Student: How does a nanobody grip a surface that sets acidic side chains beside greasy patches and exposed backbone? The target is a bacterial glutaminyl-tRNA synthetase, possibly just one domain.

Target: MRVVEASCGQCRLGLPGKDCDLAVRFDGRAYFVDGTSIDAHGDAHAKNGFCNAIRRAEVRGQVVGQRFVATHFRLLPDSTAAGH

Starting nanobody: QVQLVESGGGLVQAGGSLRLSCAASGFTFPISYMAWYRQAPGKEREWVAAIDTDRGRTRYADSVKGRFTISRDNAKNTVYLQMNSLKPEDTAVYYCNVITIVSGDDLANYWGQGTQVTVSA

Computed backbone of the complex, before any changes:
């Protein structure tokens, strides 16, 4: 189990494509996540959503075929103070 | 108790088509994600296609985009991979991957035993 960066892979983490898919970044590499989706963890378009922010998540899983196959994914509370 | 049964593999000439099926049974938790991976001899297992259950979104590896179509029959808990315009480099064992939500943060990951696809020149 480890804490990693989580965000939109294409929008924020440097992964290829035009969509907005959940990804994690650790050890300088980003991987799209299987098993859960960007919409399962709140509104992606909110101020602290995955389209607009890099969040942190507690995860467990394996990298298989350059994807992170998750067995645990918990989005951690946003440590960045909201604009208010 | 949990079973994933792949079927539909076989030998086919280049340019031909196959349809793979993965029937999922024995699951007591909601399935959130279904995907196909493949592994050719001497290579790492690679992701091919996936379908999410929350929107029905499909995604494809660049190497198969436009040739393969993933689909799902929710009533049967079955995922399909329609493979058209097959090439010799598509030769591999194809594995079904299913992920369930056990609780809010915990996921269970299941793999089938694989079905062989062989594409001859």
């Amino acid at each position: 189990m480890r804490v990693v960066e989580a965000s939109c892979g294409q929008c924020r983490l440097g992964l290829p494509g035009k969509d907005c898919d959940l990804a994690v970044r650790f050890d300088g590499r980003a991987y799209f996540v299987d098993g859960t989706s960007i919409d399962a963890h709140g509104d992606a378009h909110a101020k602290n959503g995955f389209c607009n922010a890099i969040r942190r998540a507690e995860v467990r899983g394996q990298v298989v075929g350059q994807r992170f196959v998750a067995t645990h994914f918990r989005l951690l509370p946003d440590s960045t103070a909201a604009g208010h | 108790q949990v079973q994933l049964v792949e079927s539909g593999g076989g030998l086919v000439q280049a340019g031909g088509s196959l349809r793979l099926s993965c029937a999922a049974s024995g699951f007591t938790f909601p399935i959130s994600y279904m995907a196909w991976y493949r592994q050719a001899p001497g290579k790492e297992r690679e992701w091919v296609a996936a379908i999410d259950t929350d929107r029905g979104r499909t995604r494809y590896a660049d190497s198969v985009k436009g040739r393969f179509t993933i689909s799902r029959d929710n009533a049967k808990n079955t995922v399909y991979l329609q493979m058209n315009s097959l090439k010799p480099e598509d030769t591999a064992v194809y594995y079904c991957n299913v992920i369930t939500i056990v609780s809010g943060d915990d996921l269970a990951n299941y793999w089938g035993q694989g079905t062989q696809v062989t594409v001859s020149a």

Tutor: We can examine that one variant at a time, comparing each with the template, the best design so far. All structures and binding effects here come from prediction, not laboratory measurement. Numbering runs sequentially along each chain, without an antibody scheme, and mutations are always in the nanobody.

Student: What does S32Y+D54Y do? S32 in CDR1 hydrogen-bonds to the target's G35 backbone, and D54 in CDR2 to its S37.

Tutor: Predicted binding is weaker, and no reliable pose emerges. Two large rings may not fit where small polar groups sat.

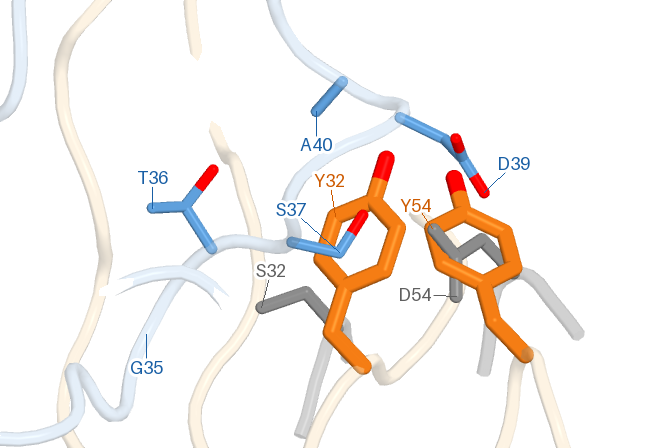
S32Y+D54Y near target G35 and S37, with old side chains gray, new ones orange and target residues blue. Here and below, any dashes link polar atoms that lie close in one sampled model; the description keeps to bonds found in a majority of the models.

Student: And R59K+L107I? R59 forms a salt bridge with target D21. L107 in CDR3 rests against target G35, A70 and T71, pairing backbones with T71.

Tutor: This is expected to reduce affinity. The placement is uncertain, but isoleucine's branch near the backbone might disturb that pairing.

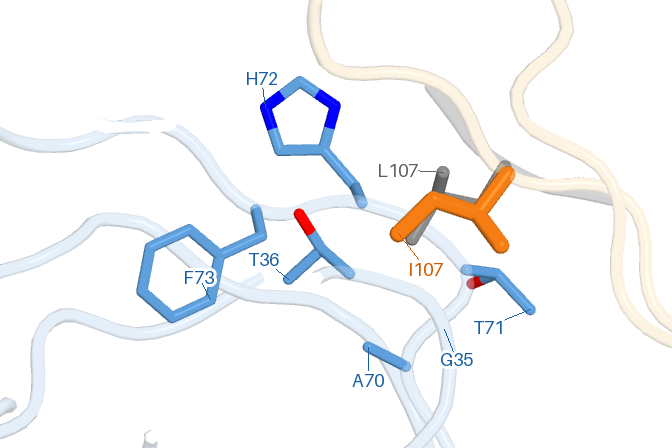
L107I beside target G35, A70 and T71.

Student: R57L replaces an arginine that bridges to target D19 and D21 and hydrogen-bonds to the C20 backbone. What happens?

Tutor: Predicted binding is about unchanged, so the template stays. Leucine finds no lasting partner, while framework R45 gains a backbone bond to target G65. R57's links seem dispensable.

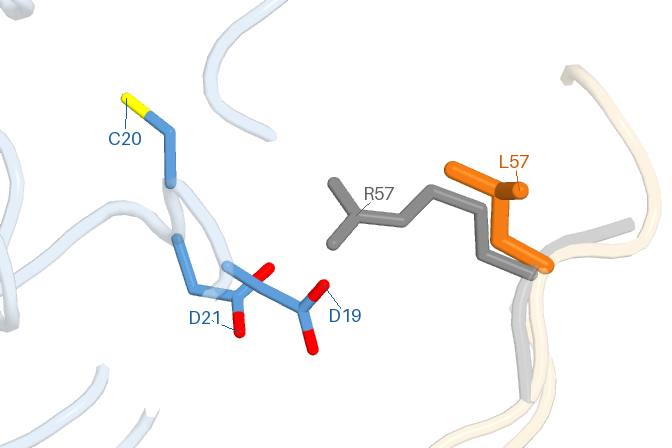
R57L beside target D19, C20 and D21.

Student: What about S32R+Y33N+I99L+D106Y? S32 bonds to target G35. Y33 and CDR3's I99 cover target D34 and G35, Y33 also hydrogen-bonding to D34. D106 bonds to target H72.

Tutor: The modelled interaction gets much weaker, without a trustworthy pose. Several contacts change at once, so no single mutation takes the blame.

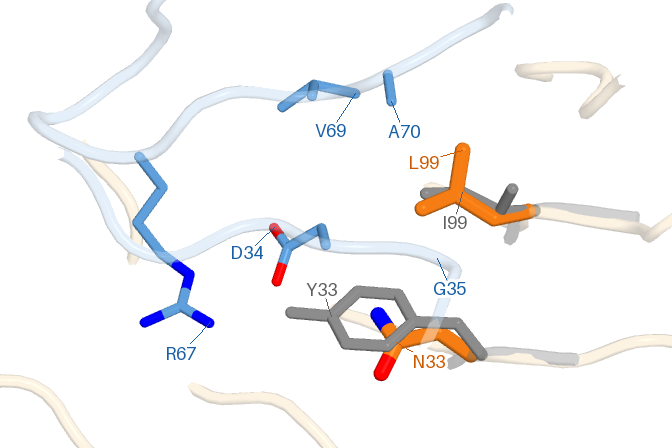
I99L and Y33N around target D34 and G35.

Student: Y33F+N109G removes the hydroxyl that bonds to target D34, plus a CDR3 side chain that grazes target V69 and T71. How does it fare?

Tutor: It is computed to be favorable and becomes the template. F33 still covers D34 and G35, G109 makes no persistent contact, and R59 stops leaning on target D21. The ring apparently suffices without its hydroxyl, though either mutation could supply the gain.

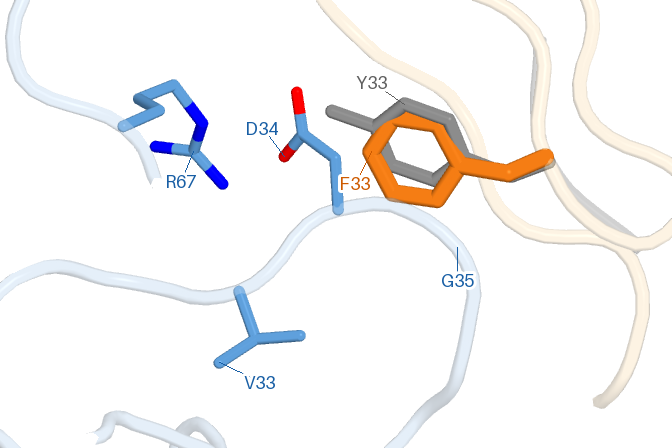
Y33F beside target D34 and G35.

Student: Then F33K, putting a positive charge where that ring meets target D34 and G35?

Tutor: That is expected to hurt. Lysine forms a salt bridge with D34, but loses G35 and approaches the target's positive R67. Broad packing probably matters more here than charge pairing.

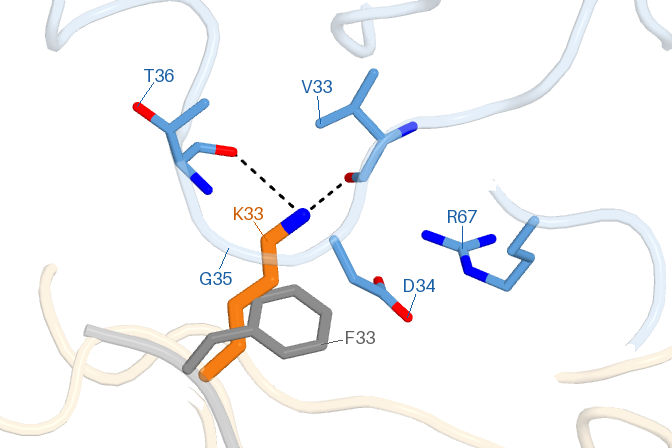
F33K near target D34, G35 and R67.

Student: And F33S+D54G+R55K+L107I? F33 and L107 both touch target G35, while D54 lies near the like-charged target D39, R55's salt-bridge partner.

Tutor: Predicted binding is far weaker, and the nanobody has no dependable placement. Losing the ring while reshaping L107 plausibly undermines the packing around G35.

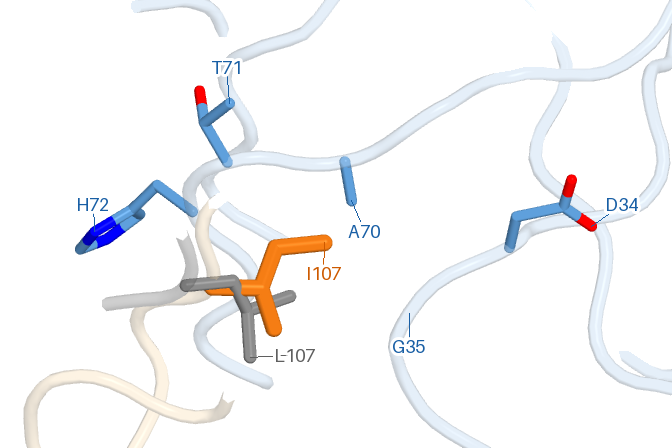
L107I near target G35, A70 and T71, with the variant overlaid on the template's pose.

Student: What if D54E alone lengthens that acid near target D39?

Tutor: The modelled interaction holds about steady, and the template stands. E54 only brushes target S37 and A40. R57 gains a bridge to target D39 and R59 leans on D21 again, with no net benefit.

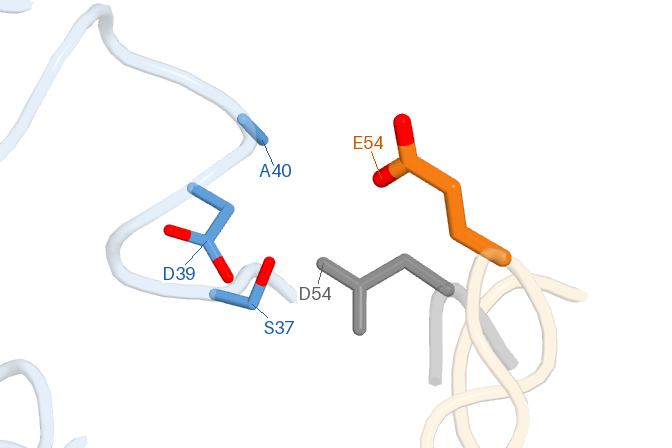
D54E near target S37, D39 and A40.

Student: D54G+L107A removes that acid and trims the leucine lying on target G35, A70 and T71. The result?

Tutor: It is computed to be unfavorable. G54 has no regular partner, though R57 gains a bridge to target D19. A107 keeps its backbone bond and packing with T71 but loses G35 and A70, suggesting that leucine's reach matters.

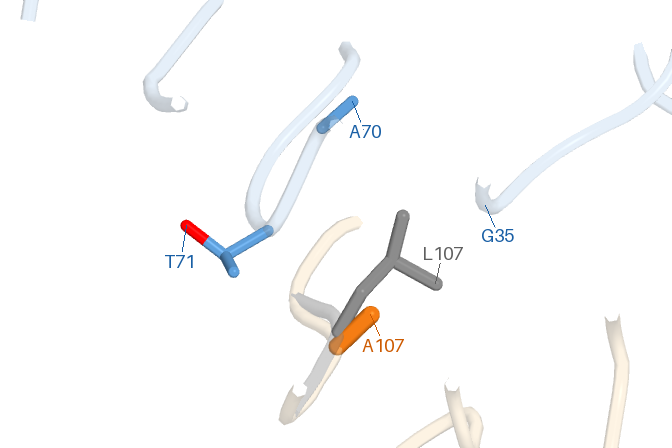
L107A beside target G35, A70 and T71.

Student: How about R59K+D105H+D106N+G109P? R59 bridges to target D19 and D21. In CDR3, D105 pairs backbones with target F73 and rests on F73 and R74, D106 engages target R60 and H72, and G109 has no stable contact.

Tutor: This is expected to enhance affinity, and all four mutations enter the template. K59 keeps both bridges, H105 keeps D105's contacts, and N106 holds H72 but not R60. R57 also bridges to D19. P109 now lies against target V69 and T71 and may stiffen the loop, although its contribution isn't isolated.

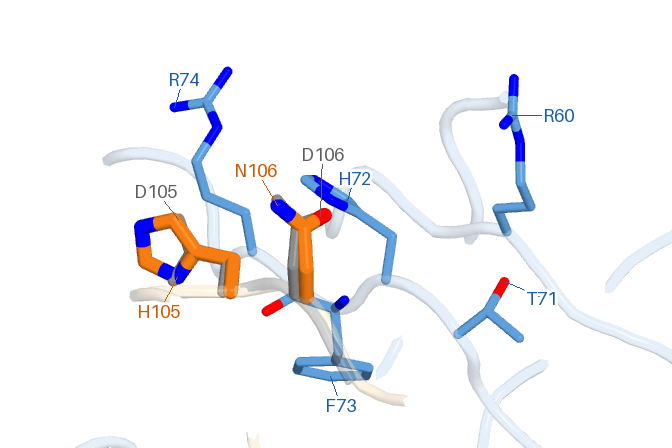
D105H and D106N near target R60, H72, F73 and R74.

Student: What does I99R do, where isoleucine covers target D34 and G35?

Tutor: The modelled interaction gets far weaker, with no credible pose. Despite the nearby acid, a long charged side chain probably cannot fit this snug spot.

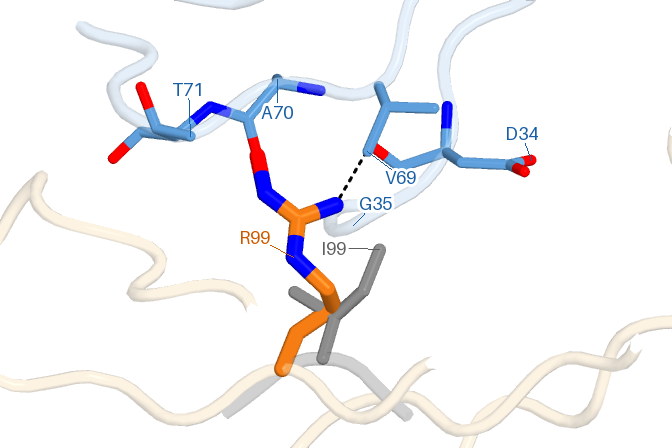
I99R near target D34 and G35.

Student: And N106D, restoring the acid where asparagine bonds to target H72?

Tutor: It is expected neither to help nor to hurt, so N106 stays. Aspartate makes the same hydrogen bond, suggesting that charge matters little here.

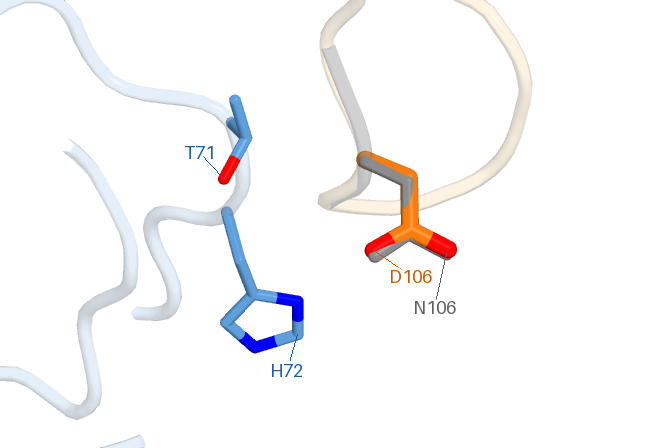
N106D beside target T71 and H72.

Student: Consider R55Y+I99D+N106W+L107F. R55 pairs with target D39 and N106 with H72, while I99 and L107 flank target G35.

Tutor: That is expected to reduce affinity sharply, and no pose is convincing. An acid facing target D34 and bulky rings along the target's strand could each contribute.

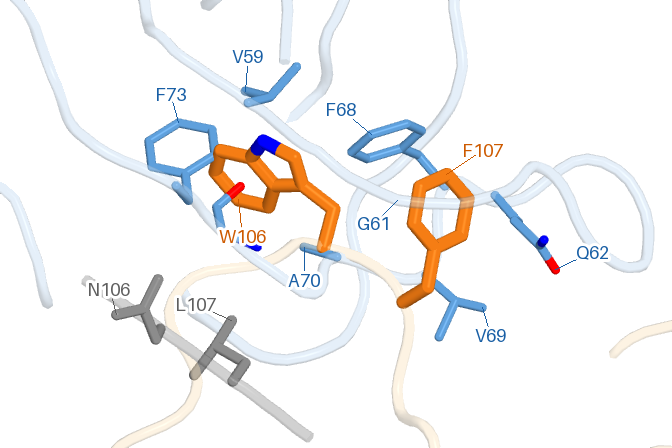
N106W and L107F near target A70, H72 and F73, with the variant overlaid on the template's pose.

Student: What about I99L alone, changing only the branching over target D34 and G35?

Tutor: Predicted binding is weaker. Leucine keeps both contacts and reaches target V69, but P109 loses its own contact with V69. The two may compete for space.

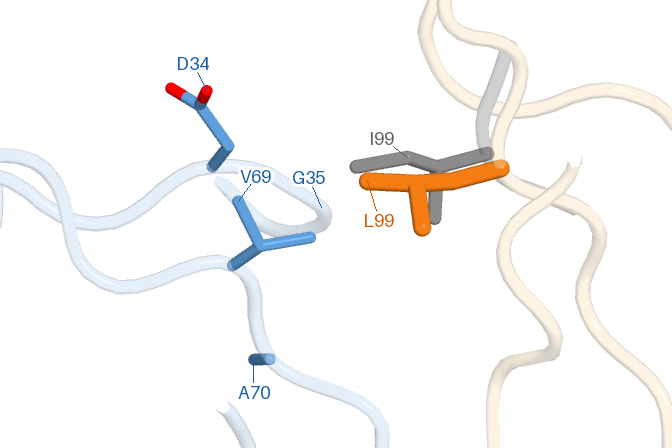
I99L near target D34, G35 and V69.

Student: And N97Y+I99F? N97 in CDR3 only skims target D34, alongside I99 on D34 and G35.

Tutor: It is computed to be highly unfavorable. Both rings reach target V69, F99 retains D34 and G35, and D54 bonds to target S37. Those contacts don't explain the drop, though crowding is possible.

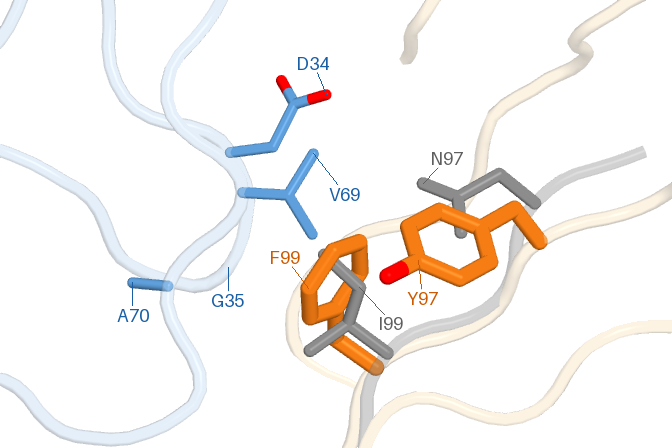
I99F and N97Y near target D34, G35 and V69.

Student: What does N97E do at that light contact with target D34?

Tutor: The modelled interaction gets stronger, making this the template. E97 presses against D34, bringing like charges together. Closer packing may help, but the contacts don't explain why an acid is favored.

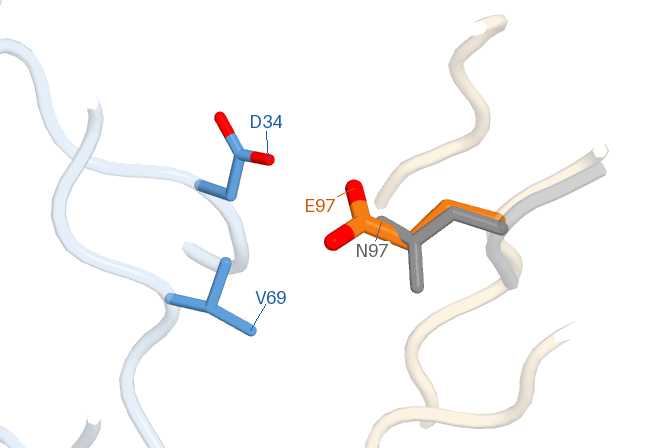
N97E near target D34 and V69.

Student: Which design is best overall, and what does this target want?

Tutor: The one carrying Y33F+R59K+N97E+D105H+D106N+N109P. Its predicted binding is far stronger than the starting nanobody's, with moderate confidence in the interface.

Final nanobody: QVQLVESGGGLVQAGGSLRLSCAASGFTFPISFMAWYRQAPGKEREWVAAIDTDRGRTKYADSVKGRFTISRDNAKNTVYLQMNSLKPEDTAVYYCEVITIVSGHNLAPYWGQGTQVTVSA

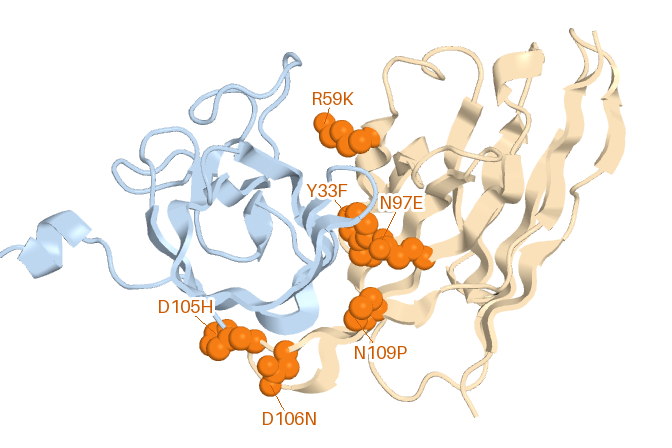
The final complex, with the target pale blue, the nanobody pale orange and side chains changed from the start as orange spheres.

Tutor: The predictions favor closely fitted nonpolar side chains around target D34 and G35: a ring at nanobody position 33, isoleucine at 99 and leucine at 107, with glutamate alongside at 97. CDR3 pairs backbones with target T71 and F73, offers H72 an asparagine or aspartate, and lays proline on V69.

S32 bonds to target G35, while framework Y37, W47 and W111, never varied, meet target D34, V64 and R67. Positive CDR2 residues face the acids D19, D21 and D39, although R57 appears replaceable.

The predictions argue against a positive charge at 33 or 99 and against even modest reshaping of I99. Less certainly, since these mutations come with others, they discourage replacing L107 or crowding rings into 97 and 99.